# Designing a minibinder against a bacterial mRNA interferase

## The target and its site

The target was a bacterial mRNA interferase, a type of enzyme that cleaves messenger RNA. The binder was a helical miniprotein of 92 residues.

Target sequence: MRPATAEPTGIRRGDVLWINCDPSVGVEPRKTRTCVVVSNDIANEFGAAITVVPTQAFSAERRSRSYMVDLRRPRSTLDEPRVANASMIMTYDRARVVSRAGRLHTDALRALDRALSLHLGLAPP

Starting binder sequence: ASIKEMLKVAEKAKDPDKREFFKLLFKKYGKSFSHLSKEELEFVVESDRGDRAVAEFKRMLKRGASDEEIDTLLYYAMLGALYDVKLWRKSQ

Predicted complex (target, then binder):
């Protein structure tokens, strides 16, 4: 894990970042956790904020939900078994980014696109 | 700063694409920049983020990008510029 410094540069859609989610309210993600970048790359490069979904520890039960995306290798570069929770979309100030954790490969990102569309009530990609 | 002052700052840029980009930005989002001083507007125009946004604008024009794509760039560039000014103010 890279040490925390000034905000990471070169953030792209599908990257996995350590994000300080606190302070939070209610059911919002808590603590510092890995999150998948889902904002477009114009927003990521030029904007002040990053839109993400949090990851959670993998379980078969979580994996079975339509809004959960399996990030276990080889679908991502993450060492820990995680799922992305597409129902918990958050936009965070870039200052909350601690460090880079990894990235999703194409099939996981496609699955995440479908899960996001389902959650947001949009047509399937 | 007034829209006239913003456009005057943009006009000082030597690169014609940079002049056009910042004129579009200030015309569309002048209200968002109105609390900035002349010095802060100059900081925005001469920033690294500003230069990268102008480079992307040039690429968009070359490939015939839509008005919607250009508007998307202007929106996020406005947000990023204001963020940079906040950081710069804290460093004073």

The site comprised a target helix bearing I42, A43, E45 and F46, the adjoining loop residues G47 and A48, and the nearby strand residue D93. All structures and binding effects described here were computed, not measured.

The starting binder met this surface with its helices 4 and 5. From helix 4, R49 hydrogen-bonded to the backbone of target F46 and G47, R52 formed a salt bridge with E45, and A53 and E56 lay against the target helix. From helix 5, T72, L73 and Y76 covered the same helix, while Y83 reached A48 and D93. Each mutant was made from the best design so far and compared with it.

## The binder face around target I42 and F46

When introduced into the starting binder, L73M was predicted to impair binding severely. Binder L73, in helix 5, had rested against the ring of target F46, but the mutant could not be placed reliably on the target. Methionine is similarly hydrophobic, though unbranched and more flexible, so the position may have depended on the shape of leucine as well as its nonpolar character.

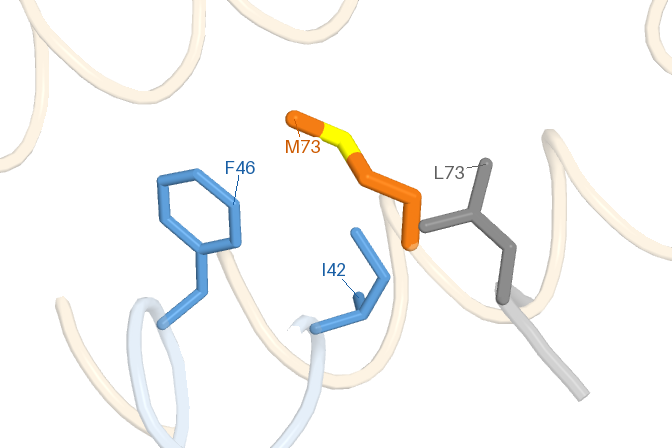
L73M beside target I42 and F46, with the old side chain in gray, the new one in orange and target residues in blue. Each close-up shows one of several predicted models, with close polar atoms joined by dashes; some don't hold up in repeat predictions, and the text doesn't count them.

The binder was next changed by L73R, and a large loss of predicted binding followed. Again no dependable model of the complex emerged. Arginine probably lacked the compact shape needed beside target F46, and it also brought a charge into a nonpolar contact.

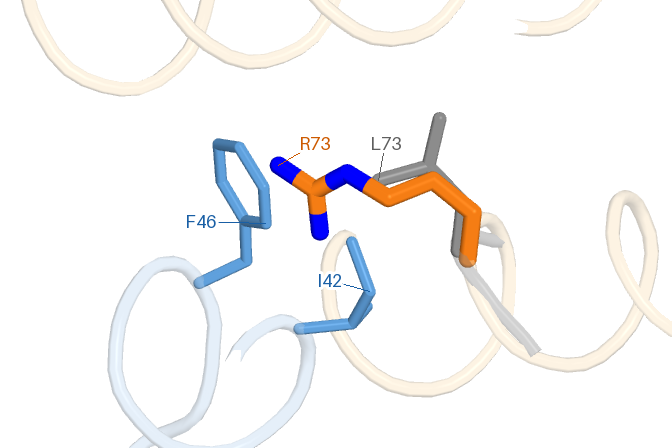
L73R near target I42 and F46, with the mutant laid onto the earlier design's pose.

The E56K mutant was predicted to associate about as readily as the best design so far, and was not retained. In binder helix 4, lysine lay against target I42 and F46 as glutamate had, although the salt bridge from binder R52 to target E45 disappeared. Tolerance of a charge reversal suggested that position 56 worked mainly through the hydrocarbon stem of its side chain.

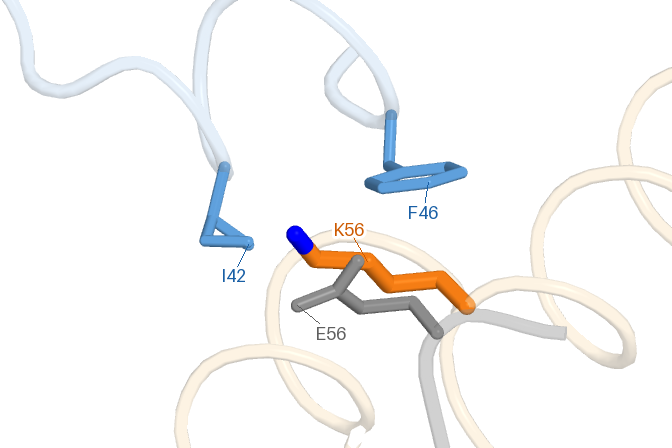
E56K alongside target I42 and F46.

With E56Q, the binder's predicted engagement with the target was preserved. Glutamine kept the contacts with target I42 and F46, and binder M60 settled against I42 without evident benefit. Negative, positive and neutral side chains had thus served about equally well, and E56 stayed.

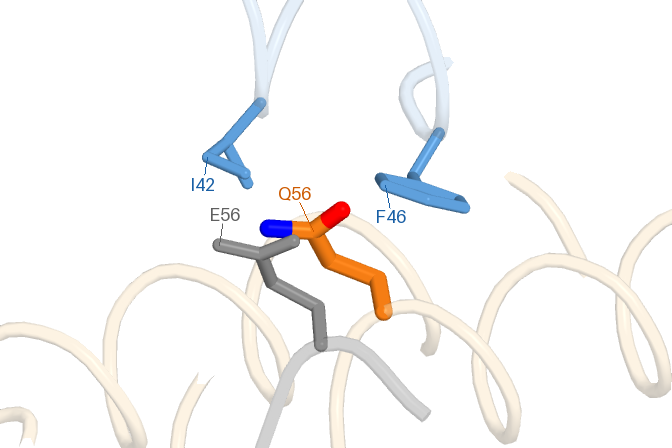
E56Q alongside target I42 and F46.

## The binder's N-terminus and helix 5

When A1G was put into the binder, predicted affinity held. Neither alanine nor glycine made a lasting target contact from this terminal loop position, so removing a methyl group presumably cost nothing at the interface. The mutation was not carried forward.

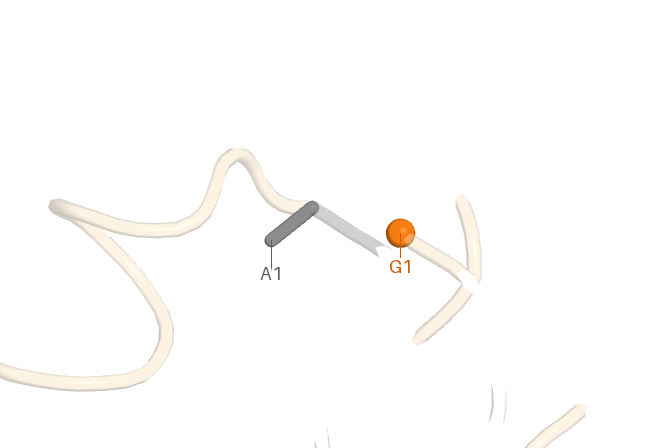
A1G, with no target residue close enough to be drawn.

Once introduced, L73P greatly weakened predicted binding. The contact between leucine and target F46 gave way to a complex with no trustworthy arrangement. Proline lacks the amide hydrogen needed for helical hydrogen bonding and may have distorted binder helix 5. Together with the methionine and arginine mutants, it pointed to a need for leucine's particular fit.

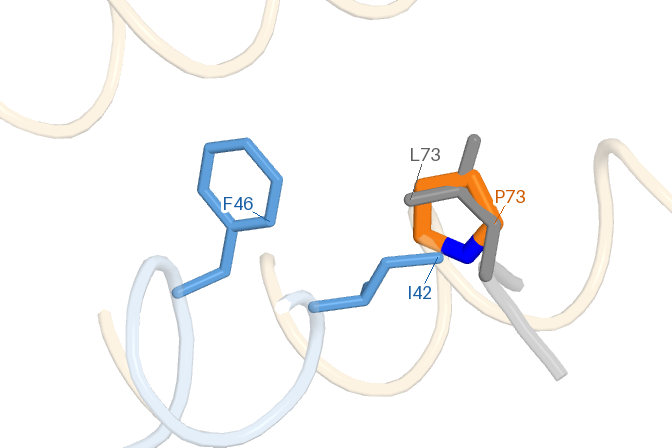
L73P near target I42 and F46.

The binder was then changed by L79Y, and its predicted binding declined. At this helix 5 position, both leucine and tyrosine only grazed target A48. However, the hydrogen bond from binder Y83, one turn along, to target D93 was lost. The added ring may have disturbed its neighbor while contributing little contact itself.

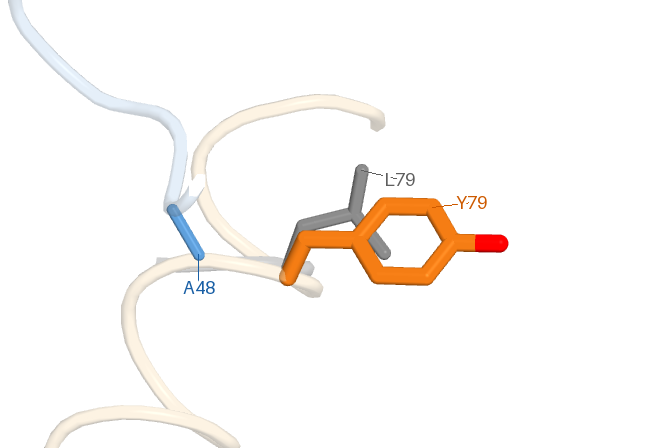
L79Y near target A48.

The Y83F mutant was predicted to associate less readily than the best design so far. Phenylalanine still met target A48 and lay against D93, but without a hydroxyl it could not hydrogen-bond to the aspartate. This comparison suggested that the target's carboxylate favored a polar partner at binder position 83.

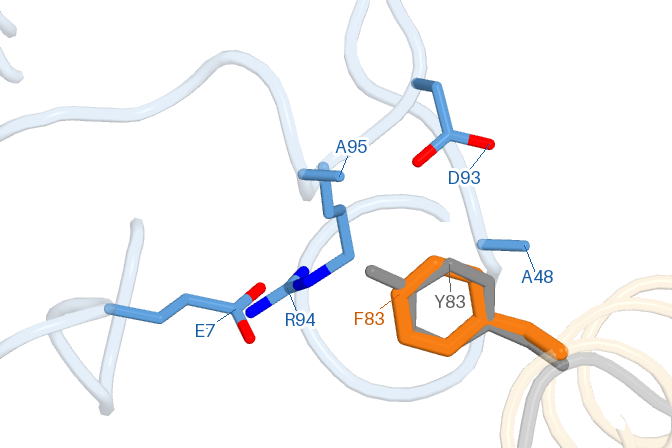
Y83F among target E7, A48, D93, R94 and A95.

## Along the target helix and its adjoining loop

When the binder took on R52W, its predicted engagement was badly impaired. R52, in binder helix 4, had paired with target E45, whereas the tryptophan mutant had no well-defined bound position. Tryptophan cannot supply a positive charge. Yet E56K had lost the same salt bridge with little effect, so the bulk and rigidity of the indole ring may also have mattered.

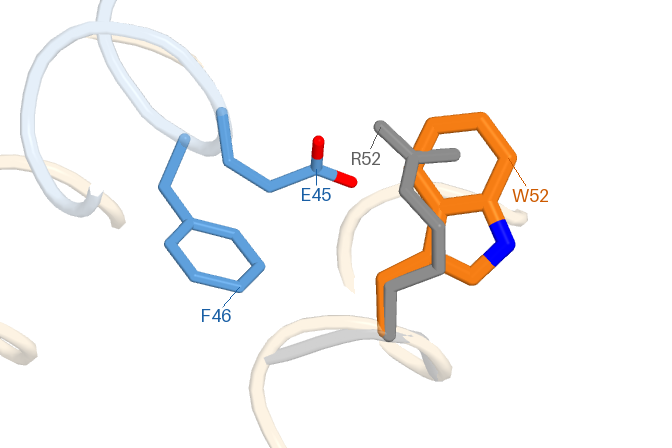
R52W near target E45 and F46, with the mutant laid onto the earlier design's pose.

Putting M60L into the binder lowered predicted affinity. Methionine in helix 4 had brushed target I42, while leucine made no persistent target contact. The shorter, branched side chain may have lacked the necessary reach, although so faint a contact explained the loss only in part.

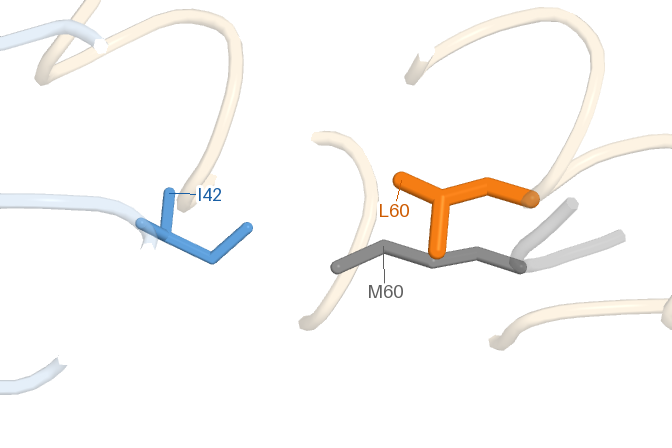
M60L near target I42.

When introduced into the binder, G80N impaired predicted binding. Glycine in helix 5 had sat just within reach of target F46, G47 and A48. Asparagine formed a hydrogen bond to the F46 backbone, but the binder shifted, bringing its M60 and L73 against target I42. In the process, binder R49 lost its hydrogen bonds to the F46 and G47 backbone, and binder A53 left F46. Making room for a side chain apparently cost more than the new contacts returned.

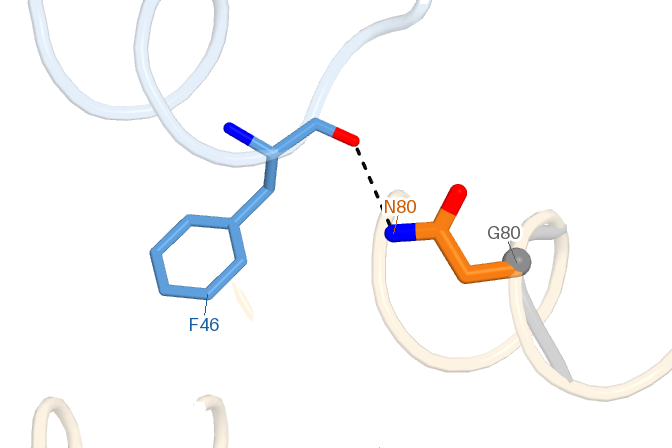
G80N beside target F46, with the old binder laid onto the new pose.

The binder was changed by Y76V, and the predicted consequence was a severe impairment. From helix 5, the tyrosine had spread across target I42, A43, F46 and G47. With valine, the placement of the binder became uncertain. A short side chain probably could not cover this broad surface, and valine's β-branching is also less suited to a helix.

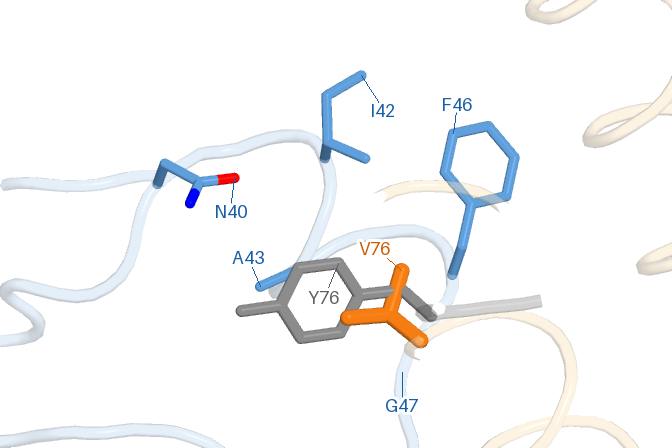
Y76V near target N40, I42, A43, F46 and G47.

## The region of target D93 and the binder's outer helices

The Y83R mutant was predicted to associate more readily than the best design so far. Tyrosine had rested on target A48 and hydrogen-bonded to D93. Arginine kept the A48 contact, lay along D93, and formed salt bridges with both D93 and the target loop residue E7. Its long, positively charged side chain seemed well matched to these carboxylates, enough to outweigh any repulsion from nearby target R94. Y83R was carried forward as the new best design so far.

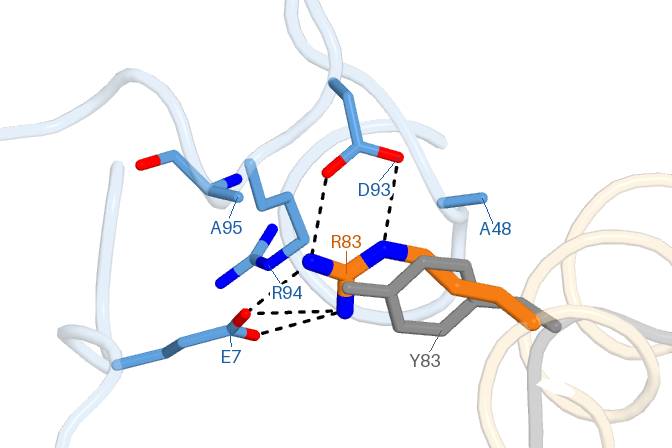
Y83R among target E7, A48, D93, R94 and A95.

When this design took on L24Q, predicted engagement was essentially unchanged. Position 24 lay in binder helix 2, and neither residue had a sustained contact with the target. A polar side chain appeared tolerable there but offered no advantage, so L24 stayed.

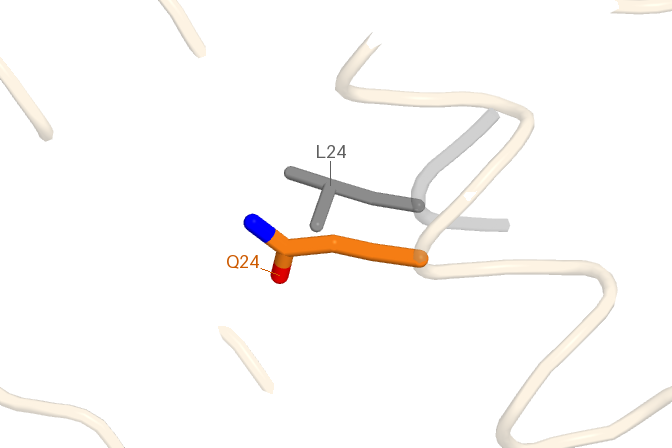
L24Q, with no target residue close enough to be drawn.

With F43K put into the binder, predicted affinity held, and the mutation was set aside. Neither phenylalanine nor lysine engaged the target consistently from this position in binder helix 3. The hydrogen bond from binder R49 to the backbone of target G47 dropped out, which suggested that this bond was dispensable.

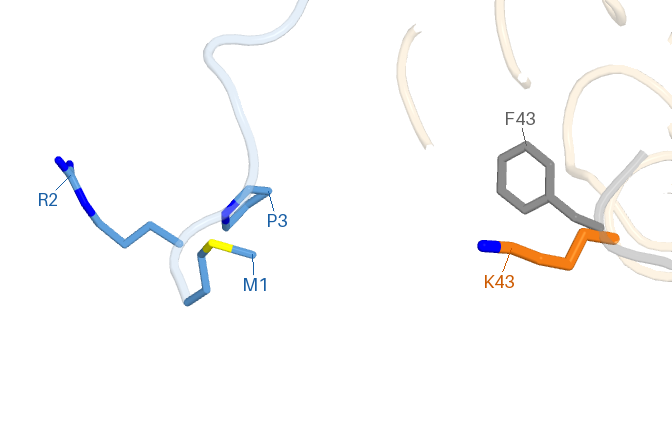
Binder mutation F43K with target M1, R2 and P3.

## Helix 5 opposite target F46, A48 and D93

Introducing G80H was predicted to impair binding drastically. Glycine had allowed binder helix 5 to pass close to target F46, G47 and A48, but with histidine no convincing bound arrangement was found. Taken with G80N, this suggested that there was little room for a side chain, and that a ring was harder to accommodate than an amide.

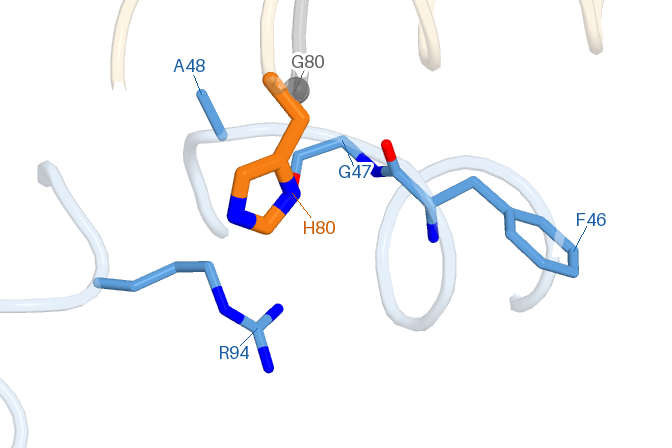
G80H near target F46, G47, A48 and R94.

The binder was changed by A77F, and predicted binding was enhanced. Like the alanine before it, phenylalanine in helix 5 made only glancing contact with target F46, and binder R49 lost its hydrogen bond to the G47 backbone. The contacts therefore did not explain the gain. The larger side chain might have steadied the binder's own helices, but that remained conjecture. A77F joined Y83R in the best design so far.

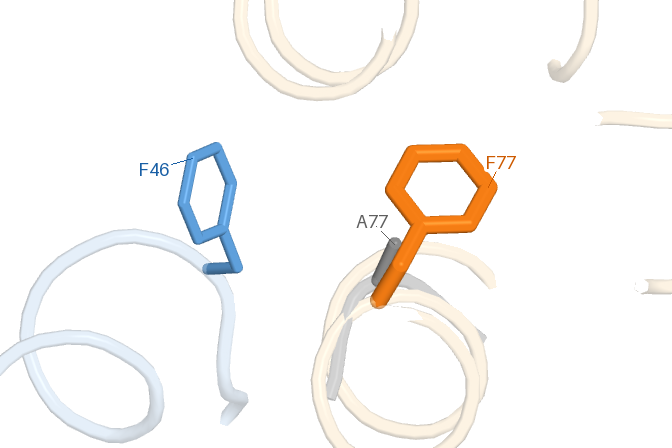
A77F near target F46.

The R83W mutant was predicted to associate far less readily than the best design so far. Tryptophan preserved the contact with target A48 but gave up arginine's salt bridges to E7 and D93, as well as its packing against D93. A large aromatic surface was apparently a poor substitute for charge beside these acidic residues.

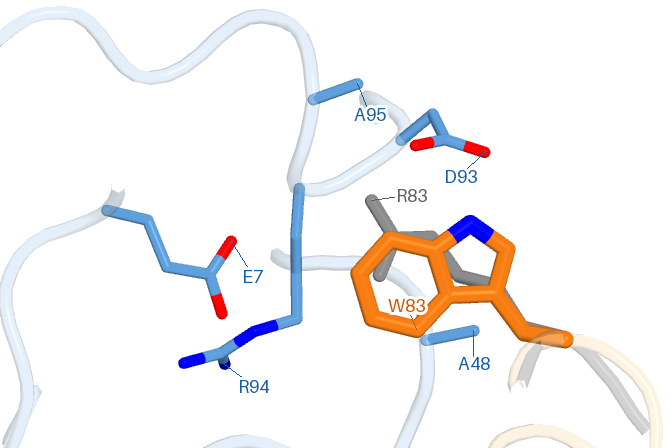
R83W among target E7, A48, D93, R94 and A95.

When the binder took on R83Y, restoring the original residue while keeping F77, predicted engagement fell steeply. Tyrosine again met target A48 and hydrogen-bonded to D93, and binder R49 recovered its bond to the G47 backbone. These apparently could not replace the salt bridges to E7 and D93. Arginine was thus preferred to tyrosine with either alanine or phenylalanine at position 77, and R83 was retained.

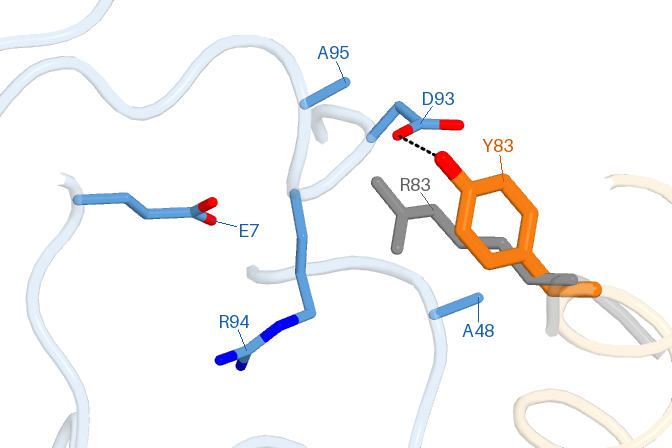
R83Y among target E7, A48, D93, R94 and A95.

## What the target wants from a binder

The best design overall carried A77F and Y83R. It was predicted to bind far better than the starting design, and its interface was modelled with confidence.

Final binder sequence: ASIKEMLKVAEKAKDPDKREFFKLLFKKYGKSFSHLSKEELEFVVESDRGDRAVAEFKRMLKRGASDEEIDTLLYYFMLGALRDVKLWRKSQ

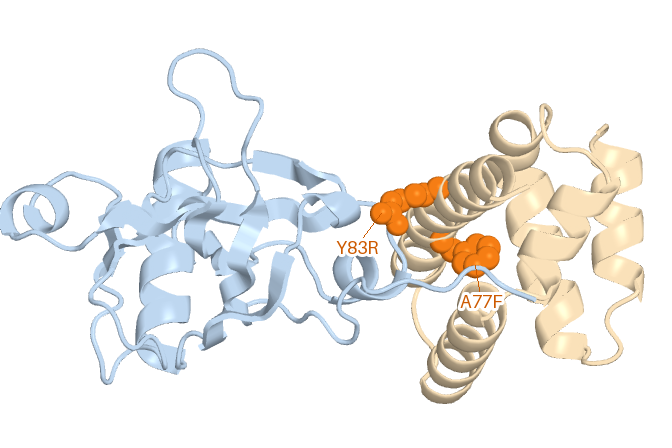
The whole final complex, with the target in pale blue, the binder in pale orange and the side chains that differ from the start as orange spheres.

The predictions favored close nonpolar cover for target I42 and F46. Binder L73 and the broad ring of Y76 were central to it, and none of their tested replacements was tolerated. Binder A53 and T72 also lined this surface but were not varied. Position 56 accepted long side chains of differing charge, methionine was preferred to leucine at 60, and phenylalanine was preferred to alanine at 77 for reasons the contacts left open.

Around this patch, the predictions favored positive charge facing the target's acidic residues. Arginine at binder position 83 reached both E7 and D93 and outperformed the aromatic alternatives. Binder R52 paired with target E45, while binder R49, which was not varied, held the backbone of F46.

The changes to avoid, according to the predictions, were added bulk at binder G80, tyrosine at 79, tryptophan at 52, a small side chain such as valine at 76, and loss of the charge at 83. Mutations at binder positions 1, 24 and 43, which made no lasting target contact, left predicted binding about where it was.